The surface that this antibody Fv covers on its target, a toxin from Alphaproteobacteria, consists mainly of an N-terminal strand and two helices. Hydrophobic side chains lie among charged and polar ones.

Target sequence: MRRLLFTPAAQADLSDIWDYSAATWGVDQADLYIDAIRDVCLALADGRRPGLPVDVRAGYRKASAGSHMIYYREGGDHLAIVRILHGRQDTGRHLA

Starting design: VH: QVQLQQSGPRLVRPSQTLSLTCAISGDSVSSSKSGWSWIRQSPSRGLEWLGRTYYYGSWYNDYAVSVKSRITVNPDTSRNQFTLQLNSVTPEDTALYYCARSNPFRGMGNFDYWGQGTLVTVSS VL: QSALTQPASVSGSPGQSITISCTGTSSDVGGDNSVTWYQQHPDKAPKVLLSYDKKRASGVSSRFSGSKSGNTASLTISGLQAEDQADYHCSSQTDSSLIVFGGGTKLTVL

The predicted pose of the binder on its target:
Amino acid sequence: MRRLLFTPAAQADLSDIWDYSAATWGVDQADLYIDAIRDVCLALADGRRPGLPVDVRAGYRKASAGSHMIYYREGGDHLAIVRILHGRQDTGRHLA
Amino acid sequence: QVQLQQSGPRLVRPSQTLSLTCAISGDSVSSSKSGWSWIRQSPSRGLEWLGRTYYYGSWYNDYAVSVKSRITVNPDTSRNQFTLQLNSVTPEDTALYYCARSNPFRGMGNFDYWGQGTLVTVSS
Amino acid sequence: QSALTQPASVSGSPGQSITISCTGTSSDVGGDNSVTWYQQHPDKAPKVLLSYDKKRASGVSSRFSGSKSGNTASLTISGLQAEDQADYHCSSQTDSSLIVFGGGTKLTVL
Repeated sequence: MRRLLFTPAAQADLSDIWDYSAATWGVDQADLYIDAIRDVCLALADGRRPGLPVDVRAGYRKASAGSHMIYYREGGDHLAIVRILHGRQDTGRHLA
Repeated sequence: QVQLQQSGPRLVRPSQTLSLTCAISGDSVSSSKSGWSWIRQSPSRGLEWLGRTYYYGSWYNDYAVSVKSRITVNPDTSRNQFTLQLNSVTPEDTALYYCARSNPFRGMGNFDYWGQGTLVTVSS
Repeated sequence: QSALTQPASVSGSPGQSITISCTGTSSDVGGDNSVTWYQQHPDKAPKVLLSYDKKRASGVSSRFSGSKSGNTASLTISGLQAEDQADYHCSSQTDSSLIVFGGGTKLTVL
């Protein structure tokens, strides 16, 4: 339906999440966790899952995946994943 | 382990179409975790990314500007492979051609598995 | 020619350190984009050395390190060894999600 895009920052976030998960729980669990995050991203792009508005940033939406929050923007024909941040991270500082 | 096996002709005449195939084992061409690229290498131009195909809810293609008018990269889900077609070749298209996998959550420019390479000569 | 600029060649003696640069623009190497470095020995496909500017691939020696400042990424090889003699390539994703490579650098170990 809509093209799912990842910004370079979101790609780096995924790499960091994989590294942390692999060091903590092993590579198999890291792969499963990343798959779960990606499945949420696809569901958002397909319209199968609604997101929520981001109060501090107009035009951004969010959806949870595990311990992380996916921040994204919608265009007419695409959905851009902008950041994937741990639940305790300051959204104002990272969404600048 | 992921392996990429290339096949196709090594000699192509000018103005014809260069066609190469990359067979995949250990992964699926339709995996949303992977992107599938063709990259070529020549002494004068170094490494040159040509294009990719990948599946994120739908099939997508991206092509380098330099070849966009002549290139097609197609998946074949039934044979678990993907192909390169480069039309209207000239001697400047003589190169060592690689297929390669990228991983979207490690960057589309991070090619972690490569085929064995196919040296294609374009000559009359 | 290549979208990213690398020196055509560099050389060093065993035990020395060398640095290979990769210069682009704010729309590829710079900004939030990331650089991947590859090592290529003769007659072999490139192998990932570093990803995300500085993250070593599994099995890569800590003698290889990466950094980035502005629109220039750098690969540094410390304690040069004979087996480090190879071609080195950088790549980046652009803001338009296309892929660009540097022209490559031939490293000679004397």

All structures and outcomes here are computed rather than measured, with each mutation's effect inferred from a predicted interface. Antibody residues carry the prefix H: (heavy chain) or L: (light chain), and residues without one belong to the target. Numbering is sequential along each chain. Each design is compared with the baseline, the best design so far.

## Design 1: H:Tyr56

The H:tyrosine 56 to tryptophan variant, modelled with the target, is seemingly a weaker binder. The tyrosine, in CDR-H2, rests against Leu4 and Phe6 of the strand. Tryptophan may be too bulky here, but the complex cannot be placed reliably enough to tell.

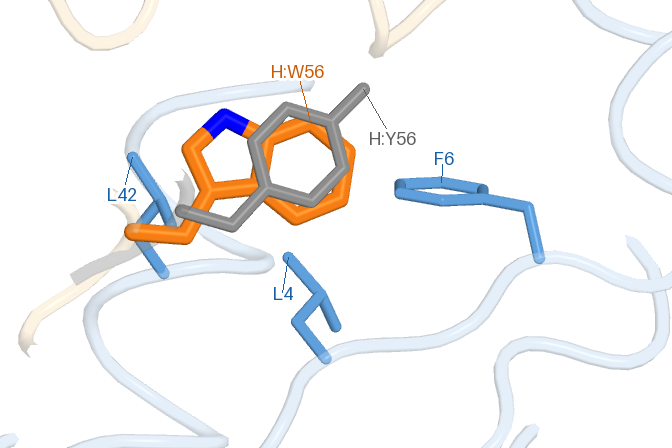
H:tyrosine 56 to tryptophan beside Leu4, Phe6 and Leu42, with the old side chain gray, the new one orange and target residues blue. These views use one predicted model apiece and draw its polar contacts as dashes; the description keeps to bonds found in a majority of the models.

## Design 2: L:Asp32

One would expect the L:aspartate 32 to glycine variant to bind more weakly than the baseline. This CDR-L1 aspartate only grazes Pro8 and Ala9, and the variant's placement is uncertain, so the contacts do not explain the loss.

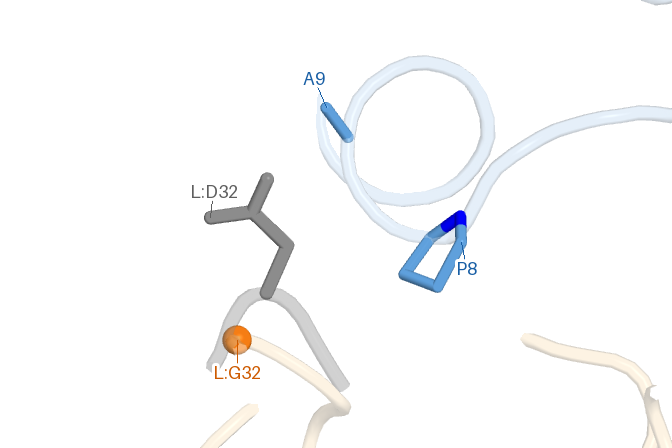
L:aspartate 32 to glycine, with Pro8 and Ala9.

## Design 3: H:Tyr56

With H:tyrosine 56 mutated to leucine, predicted binding is greatly enhanced. Leucine keeps the contacts with Leu4 and Phe6 and adds Arg38 and Leu42, suggesting that a compact, branched hydrocarbon fits between strand and helix better than a ring. Elsewhere, H:Arg106 settles against Leu14, while H:Lys33 leaves Arg38. This design becomes the baseline.

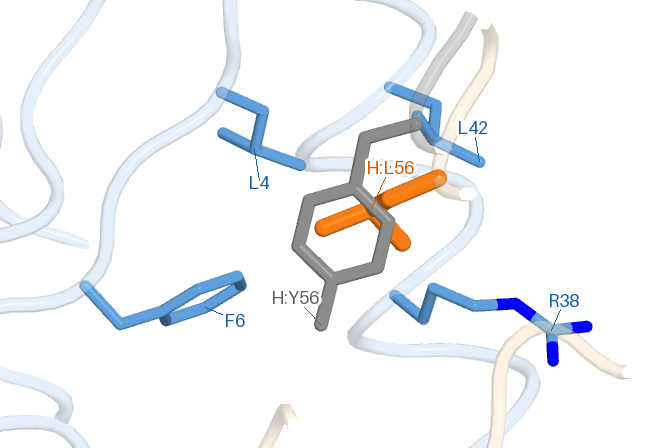
H:tyrosine 56 to leucine among Leu4, Phe6, Arg38 and Leu42.

## Design 4: L:Ser97

Modelled in the complex, the L:serine 97 to tyrosine variant appears to be a much stronger binder. The CDR-L3 serine makes no consistent contact, whereas tyrosine reaches Leu5 on the strand. Its ring probably covers hydrophobic surface beyond the reach of serine. The mutation is carried forward.

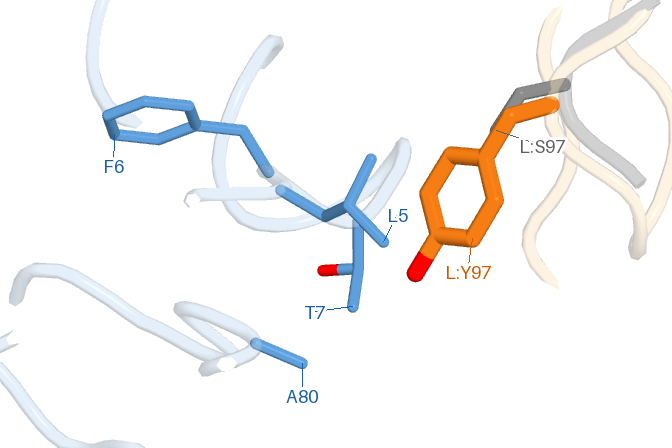
L:serine 97 to tyrosine, with Leu5, Phe6, Thr7 and Ala80.

## Design 5: L:Tyr52

The L:tyrosine 52 to glutamine variant is expected to bind about as tightly as the baseline. The CDR-L2 tyrosine lies along Gln11, Ala12 and Ser15 and hydrogen-bonds to the Gln11 backbone. Glutamine keeps that bond and the Ala12 contact. Its new bond to Ser15 may offset those lost between L:Lys55 and Ser15 and between H:Gly107 and Gln11. Tyrosine stays.

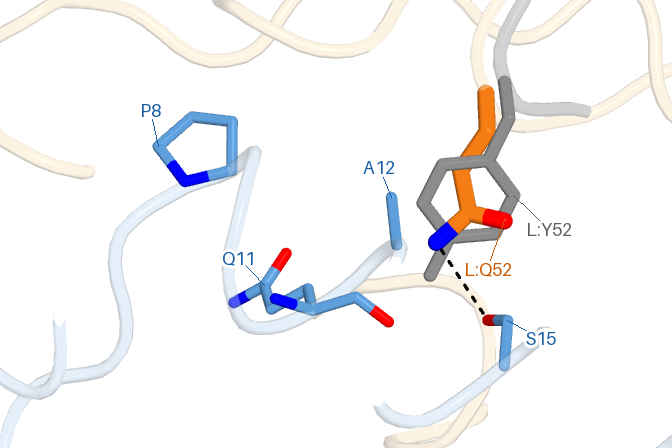
L:tyrosine 52 to glutamine, with Pro8, Gln11, Ala12 and Ser15.

## Design 6: H:Met108

Mutating H:methionine 108 to phenylalanine diminishes predicted binding. The backbone of this CDR-H3 methionine hydrogen-bonds to Gln11, which phenylalanine merely brushes. H:Gly107 and L:Gln93 also lose their bonds to Gln11, and H:Arg106 leaves Leu14. The rigid ring may disturb the way the loop sits.

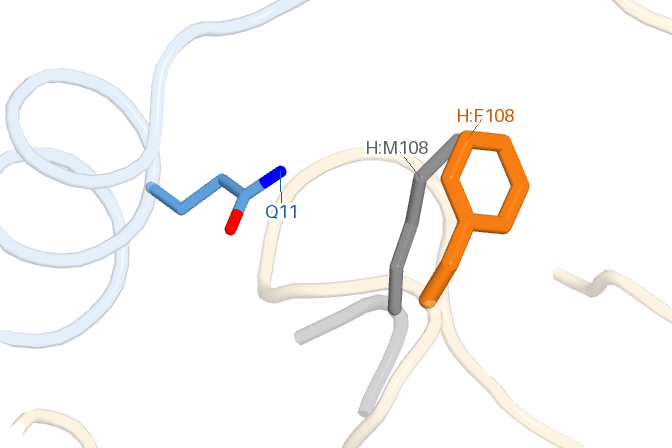
H:methionine 108 to phenylalanine near Gln11.

## Design 7: H:Phe105

The modelled H:phenylalanine 105 to glycine variant is seemingly a far weaker binder. From CDR-H3, the ring nestles among Phe6, Leu14, Ile34 and Arg38, touching the strand and both helices. Glycine makes only glancing contacts and presumably leaves this hydrophobic site unfilled. New packing by H:Lys33 on Arg38 and L:Asn33 on Pro8 does not compensate.

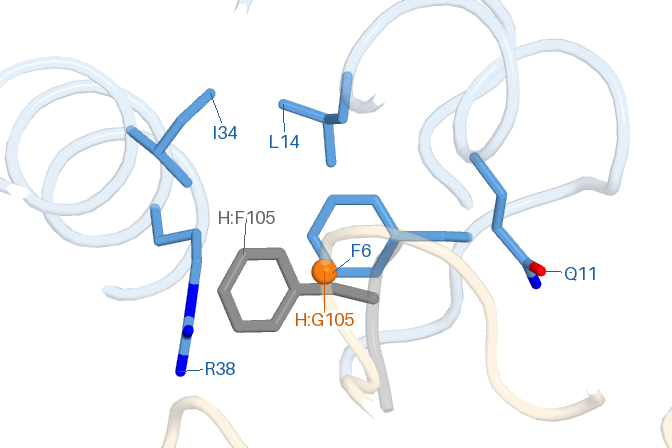
H:phenylalanine 105 to glycine among Phe6, Gln11, Leu14, Ile34 and Arg38.

## Design 8: L:Tyr97

One would expect the L:tyrosine 97 to arginine variant to bind much more weakly than the baseline. Tyrosine leans on Leu5, while the variant has no dependable binding arrangement. A charged group is plausibly a poor partner for that leucine.

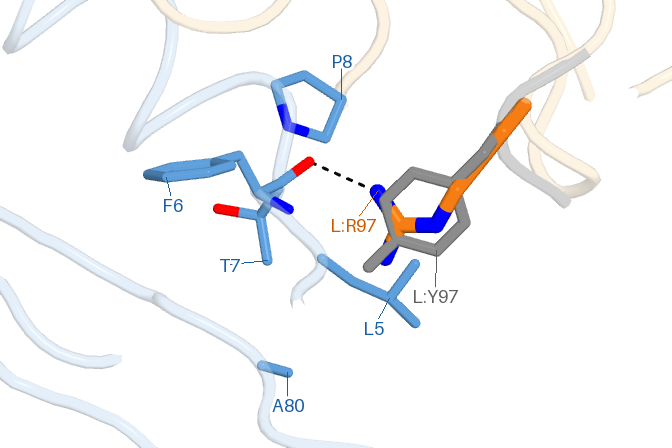
L:tyrosine 97 to arginine, with Leu5, Phe6, Thr7, Pro8 and Ala80.

## Design 9: H:Leu56

With H:leucine 56 mutated to glutamine, predicted binding is sharply diminished. Packing against Leu4, Arg38 and Leu42 gives way to a hydrogen bond with the Leu4 backbone. The antibody shifts, H:Arg106 leaves Leu14 and Trp18, and H:Met108 loses its bond to Gln11. A polar amide seems a poor substitute for hydrocarbon here.

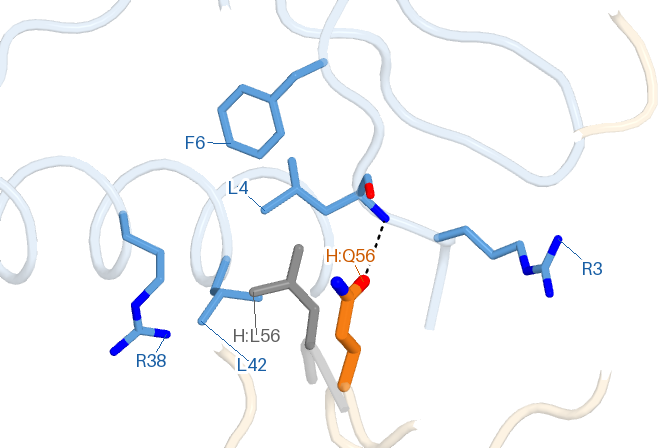
H:leucine 56 to glutamine, with Arg3, Leu4, Phe6, Arg38 and Leu42.

## Design 10: H:Leu56

The H:leucine 56 to phenylalanine variant, as modelled, appears to be a much weaker binder. The ring contacts Leu4, Phe6 and Arg38 but misses Leu42, and H:Gly107 loses its bond to Gln11. Since all three aromatic residues fare worse than leucine, shape probably matters as well as hydrophobicity.

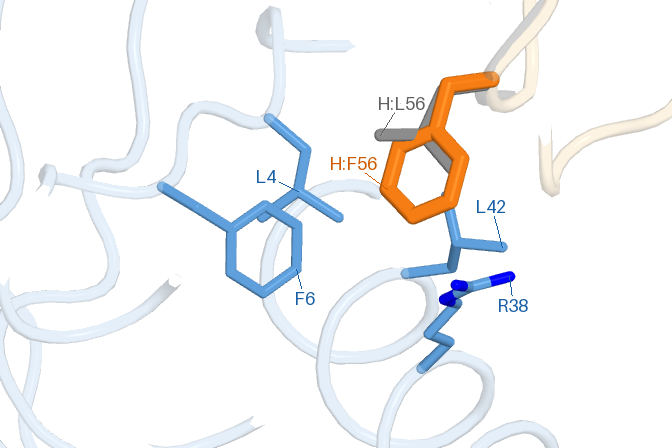
H:leucine 56 to phenylalanine among Leu4, Phe6, Arg38 and Leu42.

## Design 11: L:Asp32

The L:aspartate 32 to isoleucine variant is expected to bind less tightly than the baseline. Aspartate skims Pro8 and Ala9, isoleucine only Pro8, and the H:Gly107 bond to Gln11 disappears. These changes explain little, though the similar result with glycine suggests that aspartate helps shape its loop.

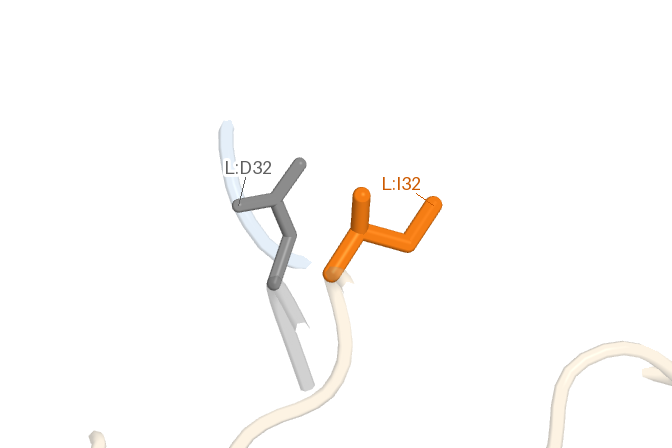
L:aspartate 32 to isoleucine, with no target residue near enough to draw.

## Design 12: H:Tyr54

Mutating H:tyrosine 54 to glutamine reduces predicted binding. The CDR-H2 tyrosine hydrogen-bonds to Arg3, while glutamine, perhaps too short, finds no lasting partner. The contacts of H:Arg106 with Leu14 and H:Gly107 with Gln11 also lapse.

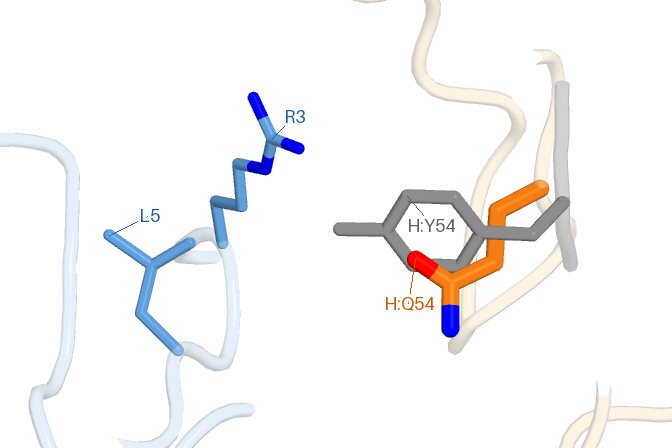
H:tyrosine 54 to glutamine beside Arg3 and Leu5.

## Design 13: H:Arg106

Modelled with the target, the H:arginine 106 to phenylalanine variant is seemingly no different as a binder. The ring retains this CDR-H3 arginine's contacts with Leu14, Trp18 and Ile34 and adds Ser15. Any gain may be cancelled elsewhere, as H:Gly107 and H:Met108 lose their bonds to Gln11 and H:Lys33 approaches the like-charged Arg38. The baseline keeps arginine.

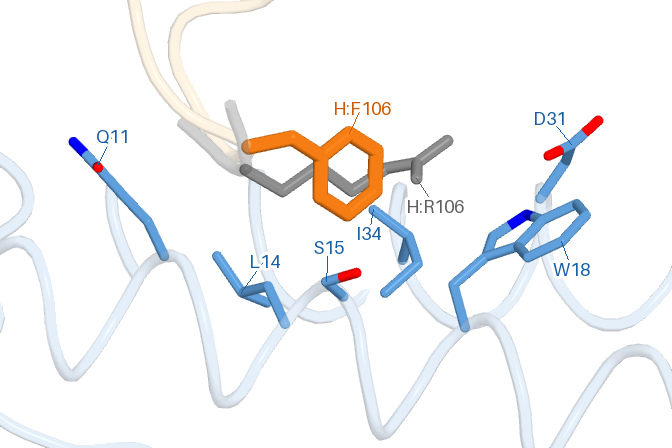
H:arginine 106 to phenylalanine, with Leu14, Ser15, Trp18 and Ile34.

## Design 14: L:Lys55

One would expect the L:lysine 55 to tyrosine variant to bind far more weakly than the baseline. The CDR-L2 lysine forms salt bridges with Asp16 and Asp19 and a hydrogen bond with Ser15. The variant yields no trustworthy complex, probably because a neutral ring cannot complement this acidic patch.

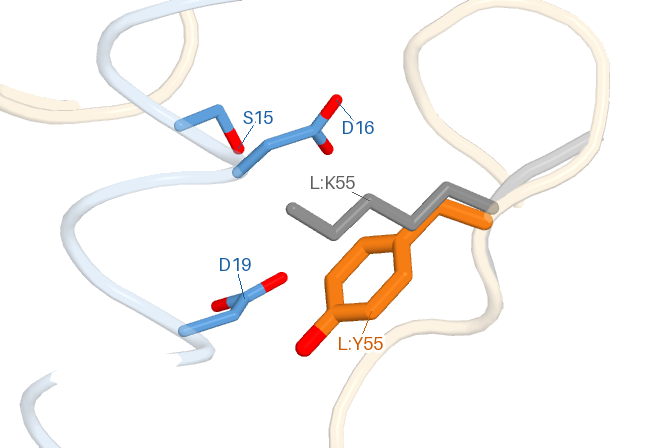
L:lysine 55 to tyrosine near Ser15, Asp16 and Asp19, with the variant laid onto the earlier design's pose.

## Design 15: L:Asn33

With L:asparagine 33 mutated to glycine, predicted binding is enhanced. Both residues only brush Pro8, and the gains arise around them. The L:Asp32 backbone now hydrogen-bonds to that of Ala9, while L:Ser34 and L:Gln93 close against Pro8. Small, flexible glycine may let CDR-L1 settle nearer the helix. This design becomes the baseline.

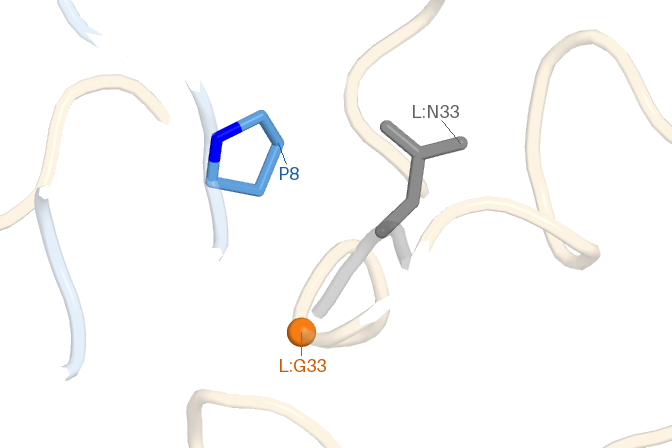
L:asparagine 33 to glycine beside Pro8.

## Design 16: H:Arg106

The modelled H:arginine 106 to aspartate variant appears much the same as a binder. Aspartate gives up Leu14, Trp18 and Ile34 and scarcely reaches Gln11, while H:Leu56 leaves Arg38. The contacts do not explain this tolerance. Arginine is retained.

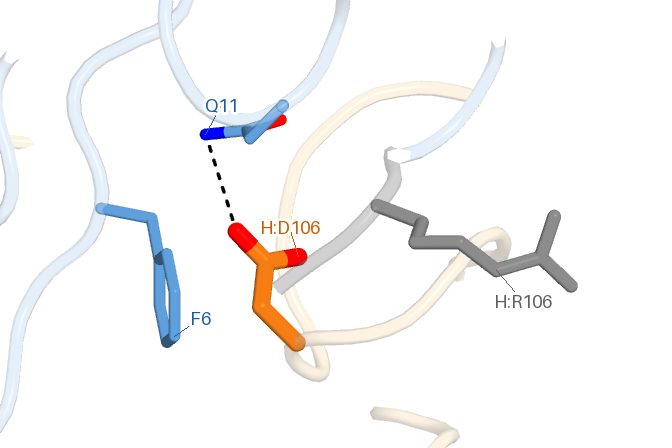
H:arginine 106 to aspartate near Phe6 and Gln11, with the old binder laid onto the new pose.

## Design 17: H:Gly107

The H:glycine 107 to tyrosine variant is expected to bind about as tightly as the baseline. The CDR-H3 glycine's backbone bond to Gln11 is lost, and tyrosine makes no persistent contact, so that bond seems dispensable. The baseline is unchanged.

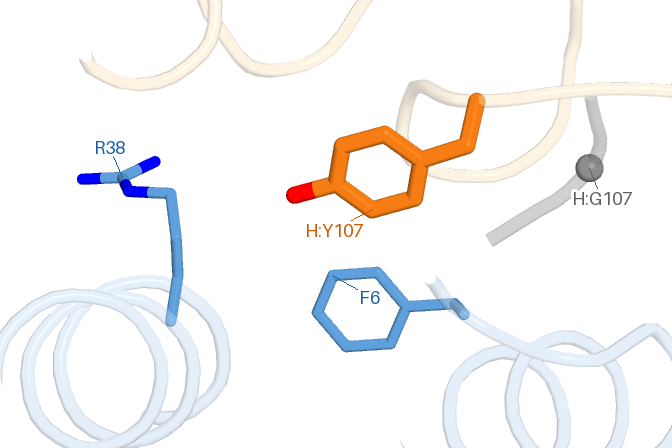
H:glycine 107 to tyrosine, with Phe6 and Arg38 and the old binder laid onto the new pose.

## Design 18: H:Arg106

Mutating H:arginine 106 to tryptophan preserves predicted binding. Tryptophan keeps Leu14 and Ile34 and exchanges Trp18 for Phe6 and Arg38. Basic, acidic and aromatic residues fare alike here, suggesting that this side chain contributes little overall. The mutation is not carried forward.

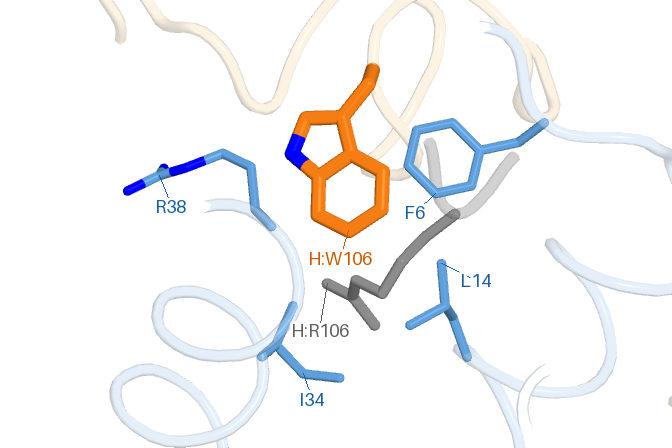
H:arginine 106 to tryptophan among Phe6, Leu14, Ile34 and Arg38, with the old binder laid onto the new pose.

## What the target asks of a binder

The best overall is design 15, predicted to bind far better than the start, with a confidently modelled interface. It combines H:tyrosine 56 to leucine, L:serine 97 to tyrosine and L:asparagine 33 to glycine.

Final design: VH: QVQLQQSGPRLVRPSQTLSLTCAISGDSVSSSKSGWSWIRQSPSRGLEWLGRTYYLGSWYNDYAVSVKSRITVNPDTSRNQFTLQLNSVTPEDTALYYCARSNPFRGMGNFDYWGQGTLVTVSS VL: QSALTQPASVSGSPGQSITISCTGTSSDVGGDGSVTWYQQHPDKAPKVLLSYDKKRASGVSSRFSGSKSGNTASLTISGLQAEDQADYHCSSQTDSYLIVFGGGTKLTVL

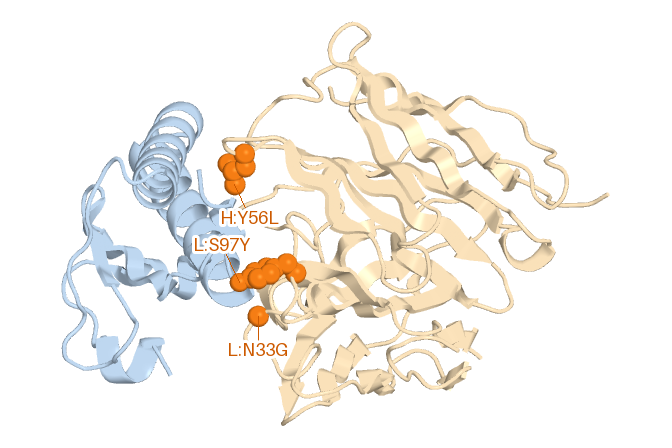
The final complex, with the target pale blue, the binder pale orange and side chains that differ from the start as orange spheres.

The predictions favor well-fitted nonpolar contacts at three positions: leucine at H:56 between Leu4, Arg38 and Leu42, phenylalanine at H:105 among Phe6, Leu14, Ile34 and Arg38, and tyrosine at L:97 over Leu5. Around these, they favor a positive charge at L:55 facing Asp16 and Asp19, a tyrosine at H:54 reaching Arg3, and glycine at L:33 beside Pro8. L:Asp32 and H:Met108 also fare better than their replacements, although their hydrogen bonds to the target come from the backbone.

The predictions disfavor aromatic rings or glutamine at H:56, removal of the H:105 ring, arginine at L:97 and loss of the L:55 charge. The substitutions tried at H:106, H:107 and L:52 make little difference, so touching the target does not by itself make a residue essential.